Side-chain requirements of a minibinder against an outer membrane spanin subunit

The target is an outer membrane spanin subunit, a bacteriophage protein that helps disrupt the host's outer membrane during lysis. The site considered here is a largely helical stretch and the loop that precedes it. None of the binders described has been made or assayed, and both their structures and their binding are computed predictions.

Target sequence: MKKLTLLISVLVLTACTQEVSTCPPPSNDLLTPSGELWTTDGDPEKAATVIPHNGEVLMADRDRVSRWQNWWEGCKTL

Starting design, a minibinder of 69 residues: ELSIDEIEALITKTLPKLIKKVSPETARKLRAAREQWIARAKEYAERNGDSDEAVDLLRVFLEELKKLL

Modelled complex:
């Protein structure tokens, strides 16, 4: 009885030490939330500021999505 | 579905309509923004091999212009 209990305990411990495939950590900037969009509020004079800002937010978001997909593709091959 | 060149042409035709409604300084900034954003969208498409995302970026630019007309 004691020997069987000891063997079960050892098997449980070795199961916990089974190889864990770990993905590389993503870069910290991938955790950055989306930037805020601005509004022109119908004022054409704001267009020169608002349009470039919103484009930067969109481009950063799309680039971040692409980099998450690359991270996952690398993770899958491990 | 629009190509990058087609949506660039639409922006180029639409921008003068907004320029008439703004100060000369804002007009200058909008012309610079157009050139910069078209170049960035083409670079994005070339870098990622995905022109659909570049078209979407330029579509956002065009739709913002239209809202102010």
């Amino acid at each position: 009885m004691k020997k069987l209990t000891l063997l079960i305990s050892v098997l449980v411990l070795t199961a916990c030490t089974q190889e864990v495939s770990t993905c590389p950590p993503p870069s910290n900037d991938l955790l950055t939330p989306s930037g805020e969009l601005w509004t022109t509020d119908g004022d054409p004079e704001k267009a020169a500021t608002v349009i470039p800002h919103n484009g930067e937010v969109l481009m950063a978001d799309r680039d971040r999505v692409s980099r998450w997909q690359n991270w996952w593709e690398g993770c899958k091959t491990l | 579905e629009l190509s990058i060149d087609e949506i660039e042409a639409l922006i180029t035709k639409t921008l003068p309509k907004l320029i008439k409604k703004v100060s000369p300084e804002t007009a200058r900034k909008l012309r610079a923004a157009r050139e910069q954003w078209i170049a960035r969208a083409k670079e994005y498409a070339e870098r990622n091999g995905d022109s659909d995302e570049a078209v979407d970026l330029l579509r956002v630019f065009l739709e913002e212009l239209k809202k102010l007309l």

The site begins at the target's loop residues Thr40 and Gly42, continues past Pro44, Glu45, Ala47, Ala48 and Ile51, and extends through Asn54, Gly55 and Glu56 to Leu58, Met59 and Arg62. The binder meets it with its second and third helices and the loop leading into the second. Each variant is compared with the baseline, the best design up to that point, which is initially the starting design.

The first substitution, L68V, shortens a leucine near the end of the binder's third helix that rests against the target's Thr40, Gly42, Pro44 and Ala47. On this prediction, L68V would make binding essentially no different. Valine retains only the contact with Thr40, so the leucine's extra reach appears to matter little in this background. The baseline keeps Leu68.

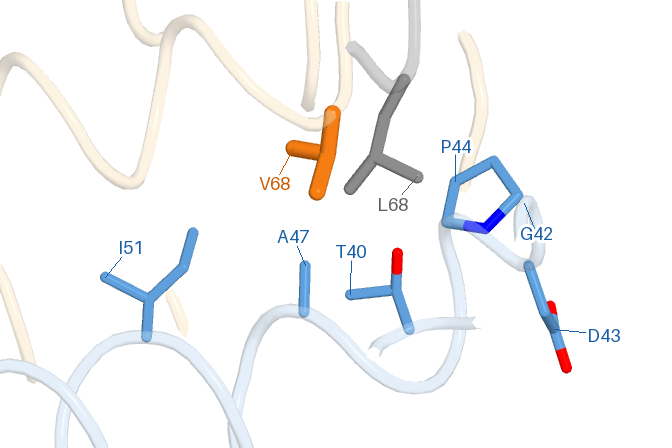
L68V is shown with the old side chain in gray, the new one in orange, and target residues including Thr40, Gly42, Pro44 and Ala47 in blue. The close-ups each come from a single predicted structure, whose polar contacts are dashed; the text goes by what most predictions agree on, which may be fewer bonds.

L18K and L30I are made together. Leu18, in the binder's first helix, grazes the target's Pro44 and Ala47, while Leu30, in the second, lies against the target's Ala47 and Ala48. Grafting the pair onto the baseline loosens its predicted grip, and neither is kept. The variant has no reliably modelled position on the target. A charge in nonpolar surroundings or a β-branched residue in a closely packed helix could each be responsible.

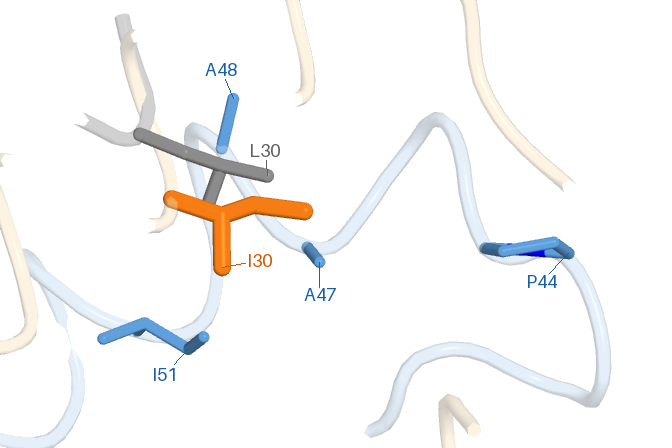
L30I is shown beside the target's Pro44, Ala47, Ala48 and Ile51.

Another variant combines L30F, at the leucine facing the target's Ala47 and Ala48, with E64I, at a third-helix glutamate touching the target's Ile51. It is expected to bind far less tightly than the baseline and is discarded. No dependable arrangement of the complex emerges. Alanines let a partner helix approach closely and may leave no room for a ring, although the effect of E64I cannot be separated out.

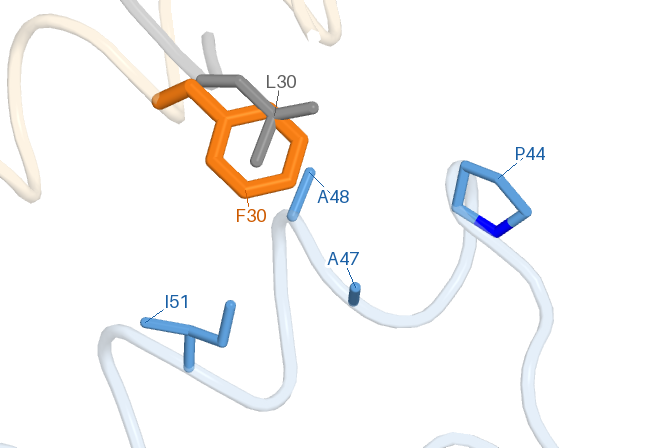
L30F is shown with the target's Pro44, Ala47, Ala48 and Ile51.

V22Y places a tyrosine in the binder's loop, where valine contacts the target's Pro44 and Glu45. With V22Y, the predicted affinity falls sharply, and Val22 stays. The tyrosine's contacts cannot be assigned with confidence, but a plausible inference is that the loop sits too close to the target to accommodate so large a group.

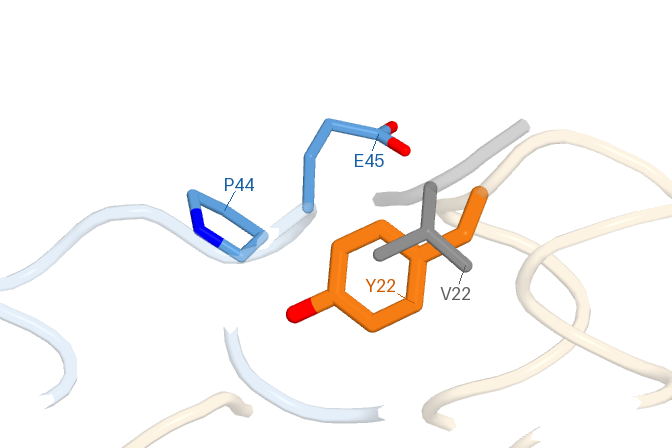
V22Y is shown next to the target's Pro44 and Glu45.

Y44A removes a ring from the binder's second helix that leans on the target's Met59. The modelled complex remains about as strong as before, and the baseline is unchanged. Alanine makes no persistent contact, while elsewhere the binder's Lys21 comes to touch the target's Pro44. Either the ring contributes little in this design or the new contact offsets its loss.

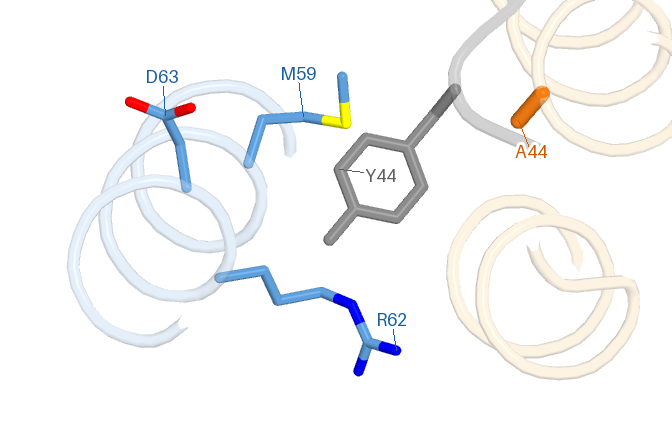
Y44A is shown with the target's Met59, Arg62 and Asp63.

V22I and L68F enlarge two binder residues around the target's Pro44, the valine also touching its Glu45 and the leucine its Thr40, Gly42 and Ala47. This variant is predicted to engage the target less strongly than the baseline does and is set aside. Its placement is uncertain. Crowding would be consistent with the result for V22Y, but either substitution could account for the loss.

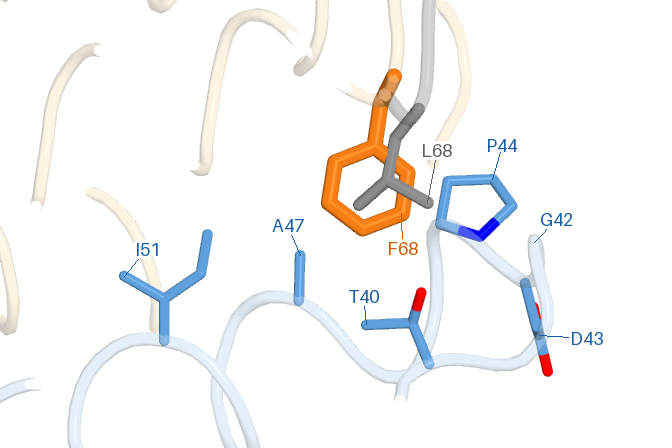
L68F is shown among target residues including Thr40, Gly42, Pro44 and Ala47.

K29V and R47N both alter the binder's second helix, where Lys29 lies against the target's Ala48 and Arg47 has no lasting contact. On this prediction, the pair would make binding weaker, so both original residues remain. The complex is too uncertain to supply a contact-based explanation. Valine and asparagine generally favor helices less than the residues they replace, which may contribute.

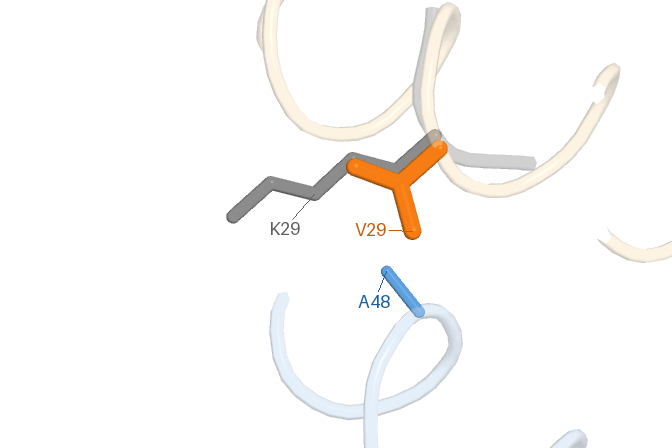
K29V is shown beside the target's Ala48.

L18T is then paired with L30I, changing the binder leucine that skims the target's Pro44 and Ala47 and the one that covers its Ala47 and Ala48. Adding these to the baseline weakens its computed hold on the target, and they are dropped. No trustworthy binding geometry results. Every variant that replaces Leu30 fares worse, which suggests that leucine suits the target's alanines, though none changes that position alone.

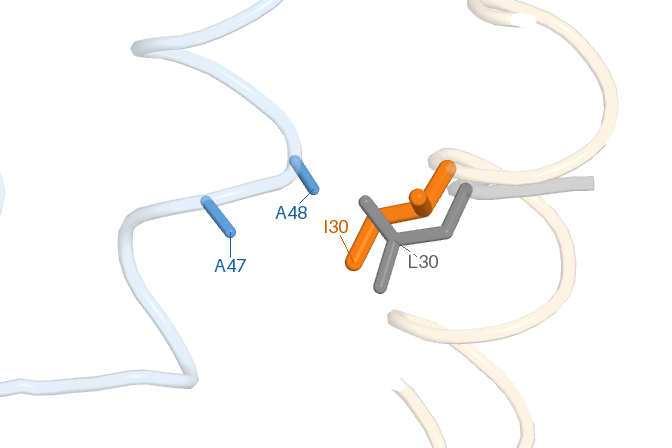
L30I is shown facing the target's Ala47 and Ala48.

E53D and L57F alter the binder's third helix, where Glu53 only brushes the target's Arg62 and Leu57 contacts its Leu58 and Met59. The variant is expected to bind far more tightly than the baseline, and both substitutions are carried forward. Asp53 lies against Arg62 and forms a salt bridge with it, while Phe57 keeps the leucine's contacts and also reaches Arg62. The shorter acid may position its charge better, and the ring may support the arginine's long side chain. This comparison alone cannot divide the credit.

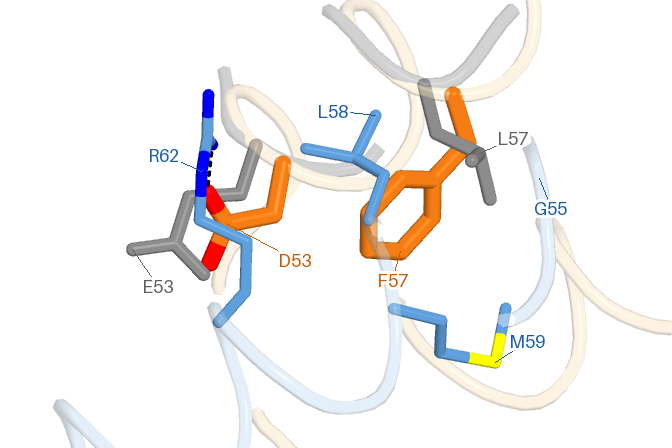
L57F and E53D are shown with the target's Gly55, Leu58, Met59 and Arg62.

On the new baseline, F57I replaces the ring spanning the target's Leu58, Met59 and Arg62 with a branched aliphatic group. With F57I, the predicted affinity falls, and Phe57 is retained. Isoleucine touches Leu58 and Met59 but not Arg62; the binder's Tyr44 also loses Met59, while its Trp37 gains the target's Pro52. Because Asp53 is present in both designs, the comparison suggests that the ring has value of its own, probably through a reach that neither leucine nor isoleucine shows.

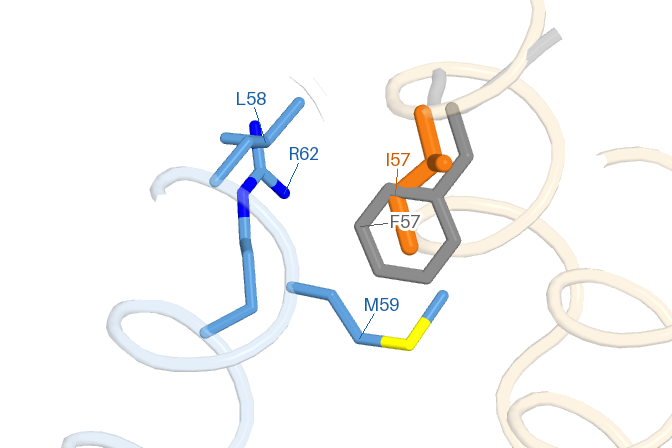
F57I is shown against the target's Leu58, Met59 and Arg62.

L68V is now made in this baseline, again shortening the leucine that meets the target's Thr40, Gly42, Pro44 and Ala47. Owing to L68V, the modelled complex weakens, and the leucine stays. Valine loses Ala47 but keeps the others. The binder's Leu18 and Trp37 gain the target's Pro44 and Pro52, respectively, and its Tyr44 leaves Met59, hinting at a shift along the interface. A substitution that appears neutral in one background can thus carry a cost in another.

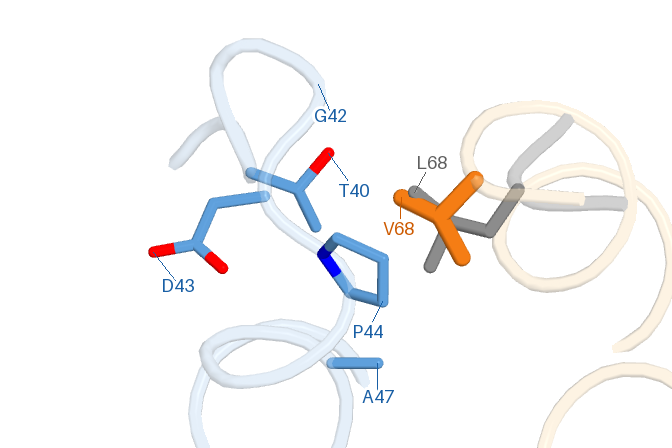
L68V is shown with the target's Thr40, Gly42, Asp43, Pro44 and Ala47.

E64Q exchanges the binder glutamate lying against the target's Ile51 for its neutral amide counterpart. Grafting E64Q onto the baseline improves its predicted grip, and it joins E53D and L57F in the baseline. Gln64 preserves the Ile51 contact and adds a hydrogen bond to the target's Asn54. An amide can donate as well as accept hydrogen bonds, and it is probably easier than a charge to bury beside an isoleucine.

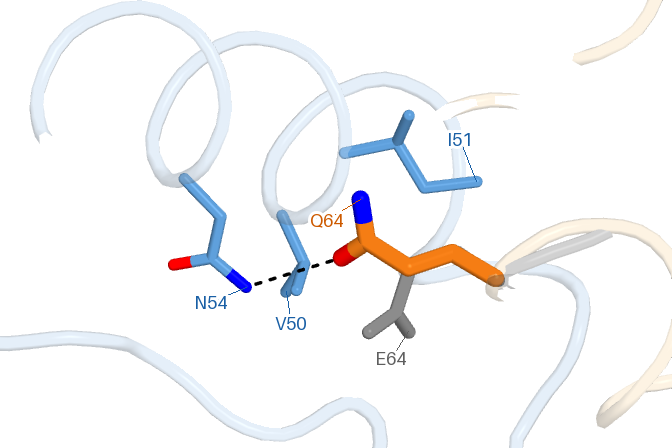
E64Q is shown near the target's Val50, Ile51 and Asn54.

T26S and Q36T modify the binder's second helix. Thr26 both rests on and hydrogen-bonds to the target's Glu45, whereas Gln36 has no stable contact. The variant is predicted to engage the target less strongly than the baseline and is not adopted. Ser26 keeps the hydrogen bond but loses the packing, and the binder's Leu18 gains contact with the target's Pro44. The threonine's methyl group may therefore matter, although a β-branched residue at position 36 could also destabilize the helix.

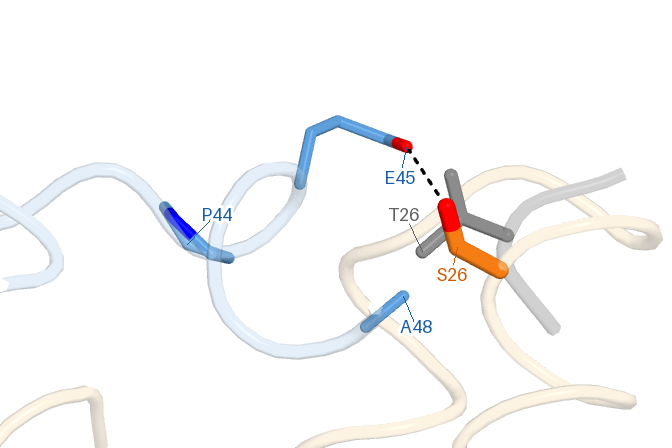
T26S is shown with the target's Pro44, Glu45 and Ala48.

R40L replaces an arginine in the binder's second helix that forms a salt bridge with the target's Glu56 and lies along its Met59. On this prediction, R40L would make binding much weaker, so Arg40 remains. Leucine cannot pair with the glutamate and scarcely reaches Met59, which the binder's Trp37 also loses. The position appears to need both the charge and the length of arginine.

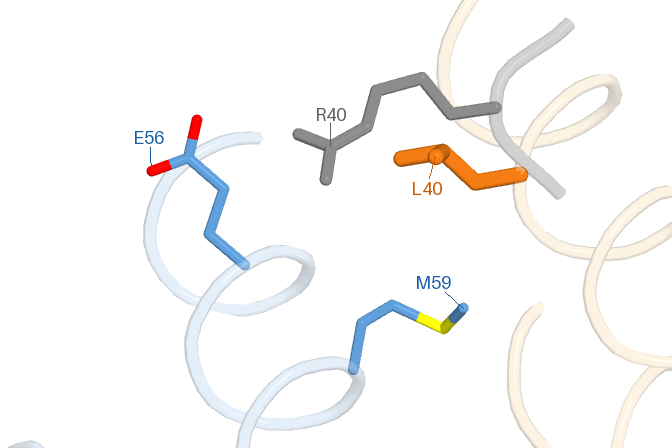
R40L is shown beside the target's Glu56 and Met59.

A41L enlarges a second-helix alanine in marginal contact with the target's Met59, and the accompanying L65G removes a third-helix side chain resting on the target's Ile51. This variant is expected to bind far less tightly than the baseline and is rejected. It cannot be placed reliably on the target. Glycine sacrifices nonpolar packing and tends to destabilize helices, while the added leucine may crowd its neighbors; either could dominate.

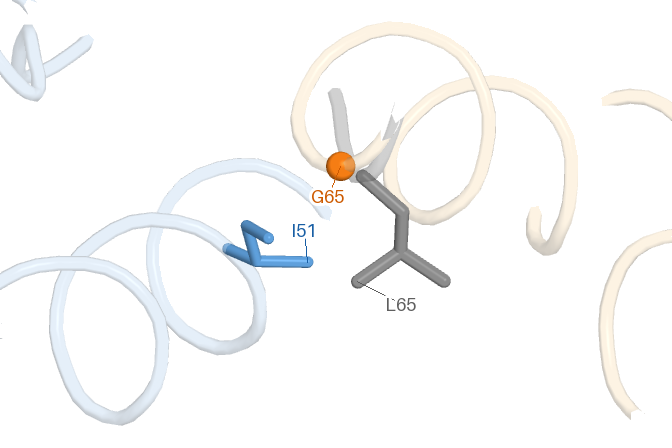
L65G is shown with the target's Ile51.

L18D introduces an acid at the first-helix leucine that lightly touches the target's Pro44 and Ala47. With L18D, the computed affinity falls steeply, and Leu18 is kept. Aspartate makes no sustained contact, and distant contacts change: the binder's Trp37 and Arg40 lose the target's Met59, and its Asp53 no longer packs against Arg62, although its Trp37 and Leu68 gain the target's Pro52 and Ile51, respectively. Leu18 may chiefly hold the binder's helices in place, a role consistent with the poorer variants containing lysine or threonine there.

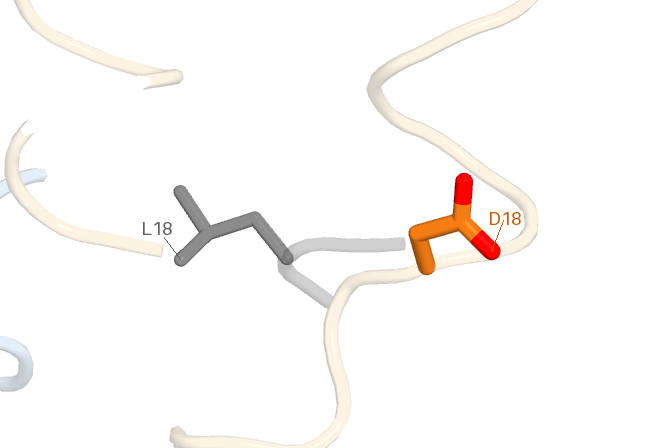
L18D is shown with the old binder superimposed on the new pose and no target residue near enough to be drawn.

L65A and L68V trim two leucines of the binder's third helix, the first touching the target's Ile51 and the second its Thr40, Gly42, Pro44 and Ala47. Owing to the pair, the modelled complex weakens, and the baseline stands. Ala65 hardly reaches Ile51, and Val68 trades Ala47 for the target's Asp43. New packing by the binder's Leu18, Trp37 and Gln64 on the target's Pro44, Pro52 and Asn54, respectively, apparently fails to compensate. Since L68V alone is unfavorable in the preceding baseline, the share due to L65A is unknown.

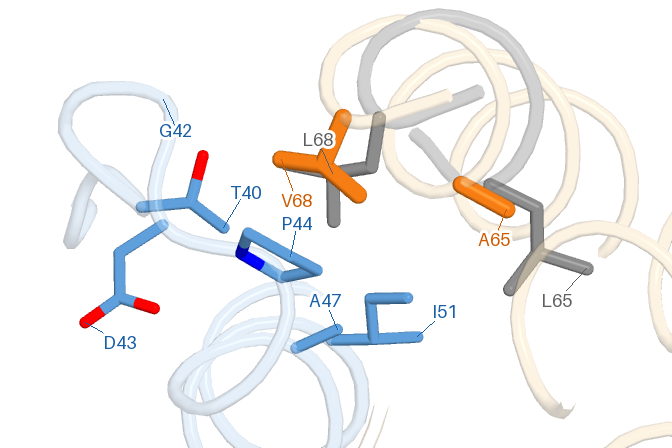
L68V and L65A are shown with the target's Thr40, Gly42, Asp43, Pro44, Ala47 and Ile51.

The best design overall carries E53D, L57F and E64Q. Its interface is modelled with confidence, and it is predicted to bind far better than the starting design.

Final sequence: ELSIDEIEALITKTLPKLIKKVSPETARKLRAAREQWIARAKEYAERNGDSDDAVDFLRVFLEQLKKLL

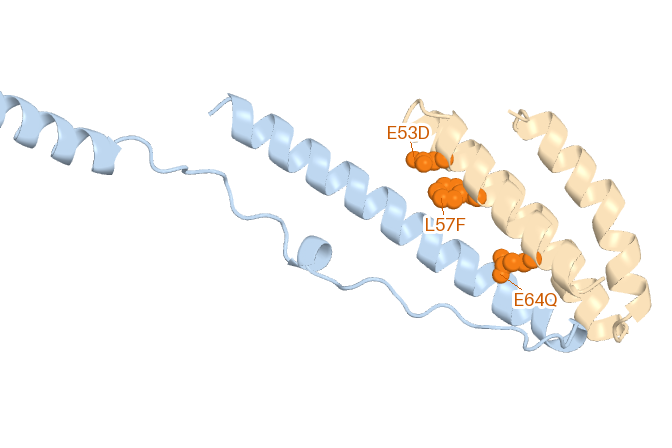
The whole final complex is shown with the target in pale blue, the binder in pale orange, and the side chains that differ from the start as orange spheres.

Taken together, the predictions favor a binder that covers the target's nonpolar stripe and pairs with the polar groups beside it. Around the target's Leu58, Met59 and Arg62, they favor an aromatic ring at binder position 57, accompanied by Asp53. The binder's Asp56 also pairs with Arg62, and its Trp37 covers the target's Gly55, Glu56 and Met59, though neither is varied. Toward the middle of the site, they favor a long, positive side chain at binder position 40 for the target's Glu56 and a neutral amide at position 64 for its Ile51 and Asn54.

At the other end, the predictions favor a compact valine at binder position 22 and a leucine at 68 that reaches the target's Ala47. The binder's Thr26, Lys29, Leu30 and Leu65 also appear worth preserving, on the weaker evidence of paired substitutions, whereas its Tyr44 seems dispensable, at least in the starting design. The changes to avoid are added bulk near the target's Pro44, Ala47 and Ala48, shortening of the leucines at the end of the third helix, loss of the salt bridge to the target's Glu56, and polar or charged replacements for the binder's Leu18, which seems to matter despite its slight contact with the target.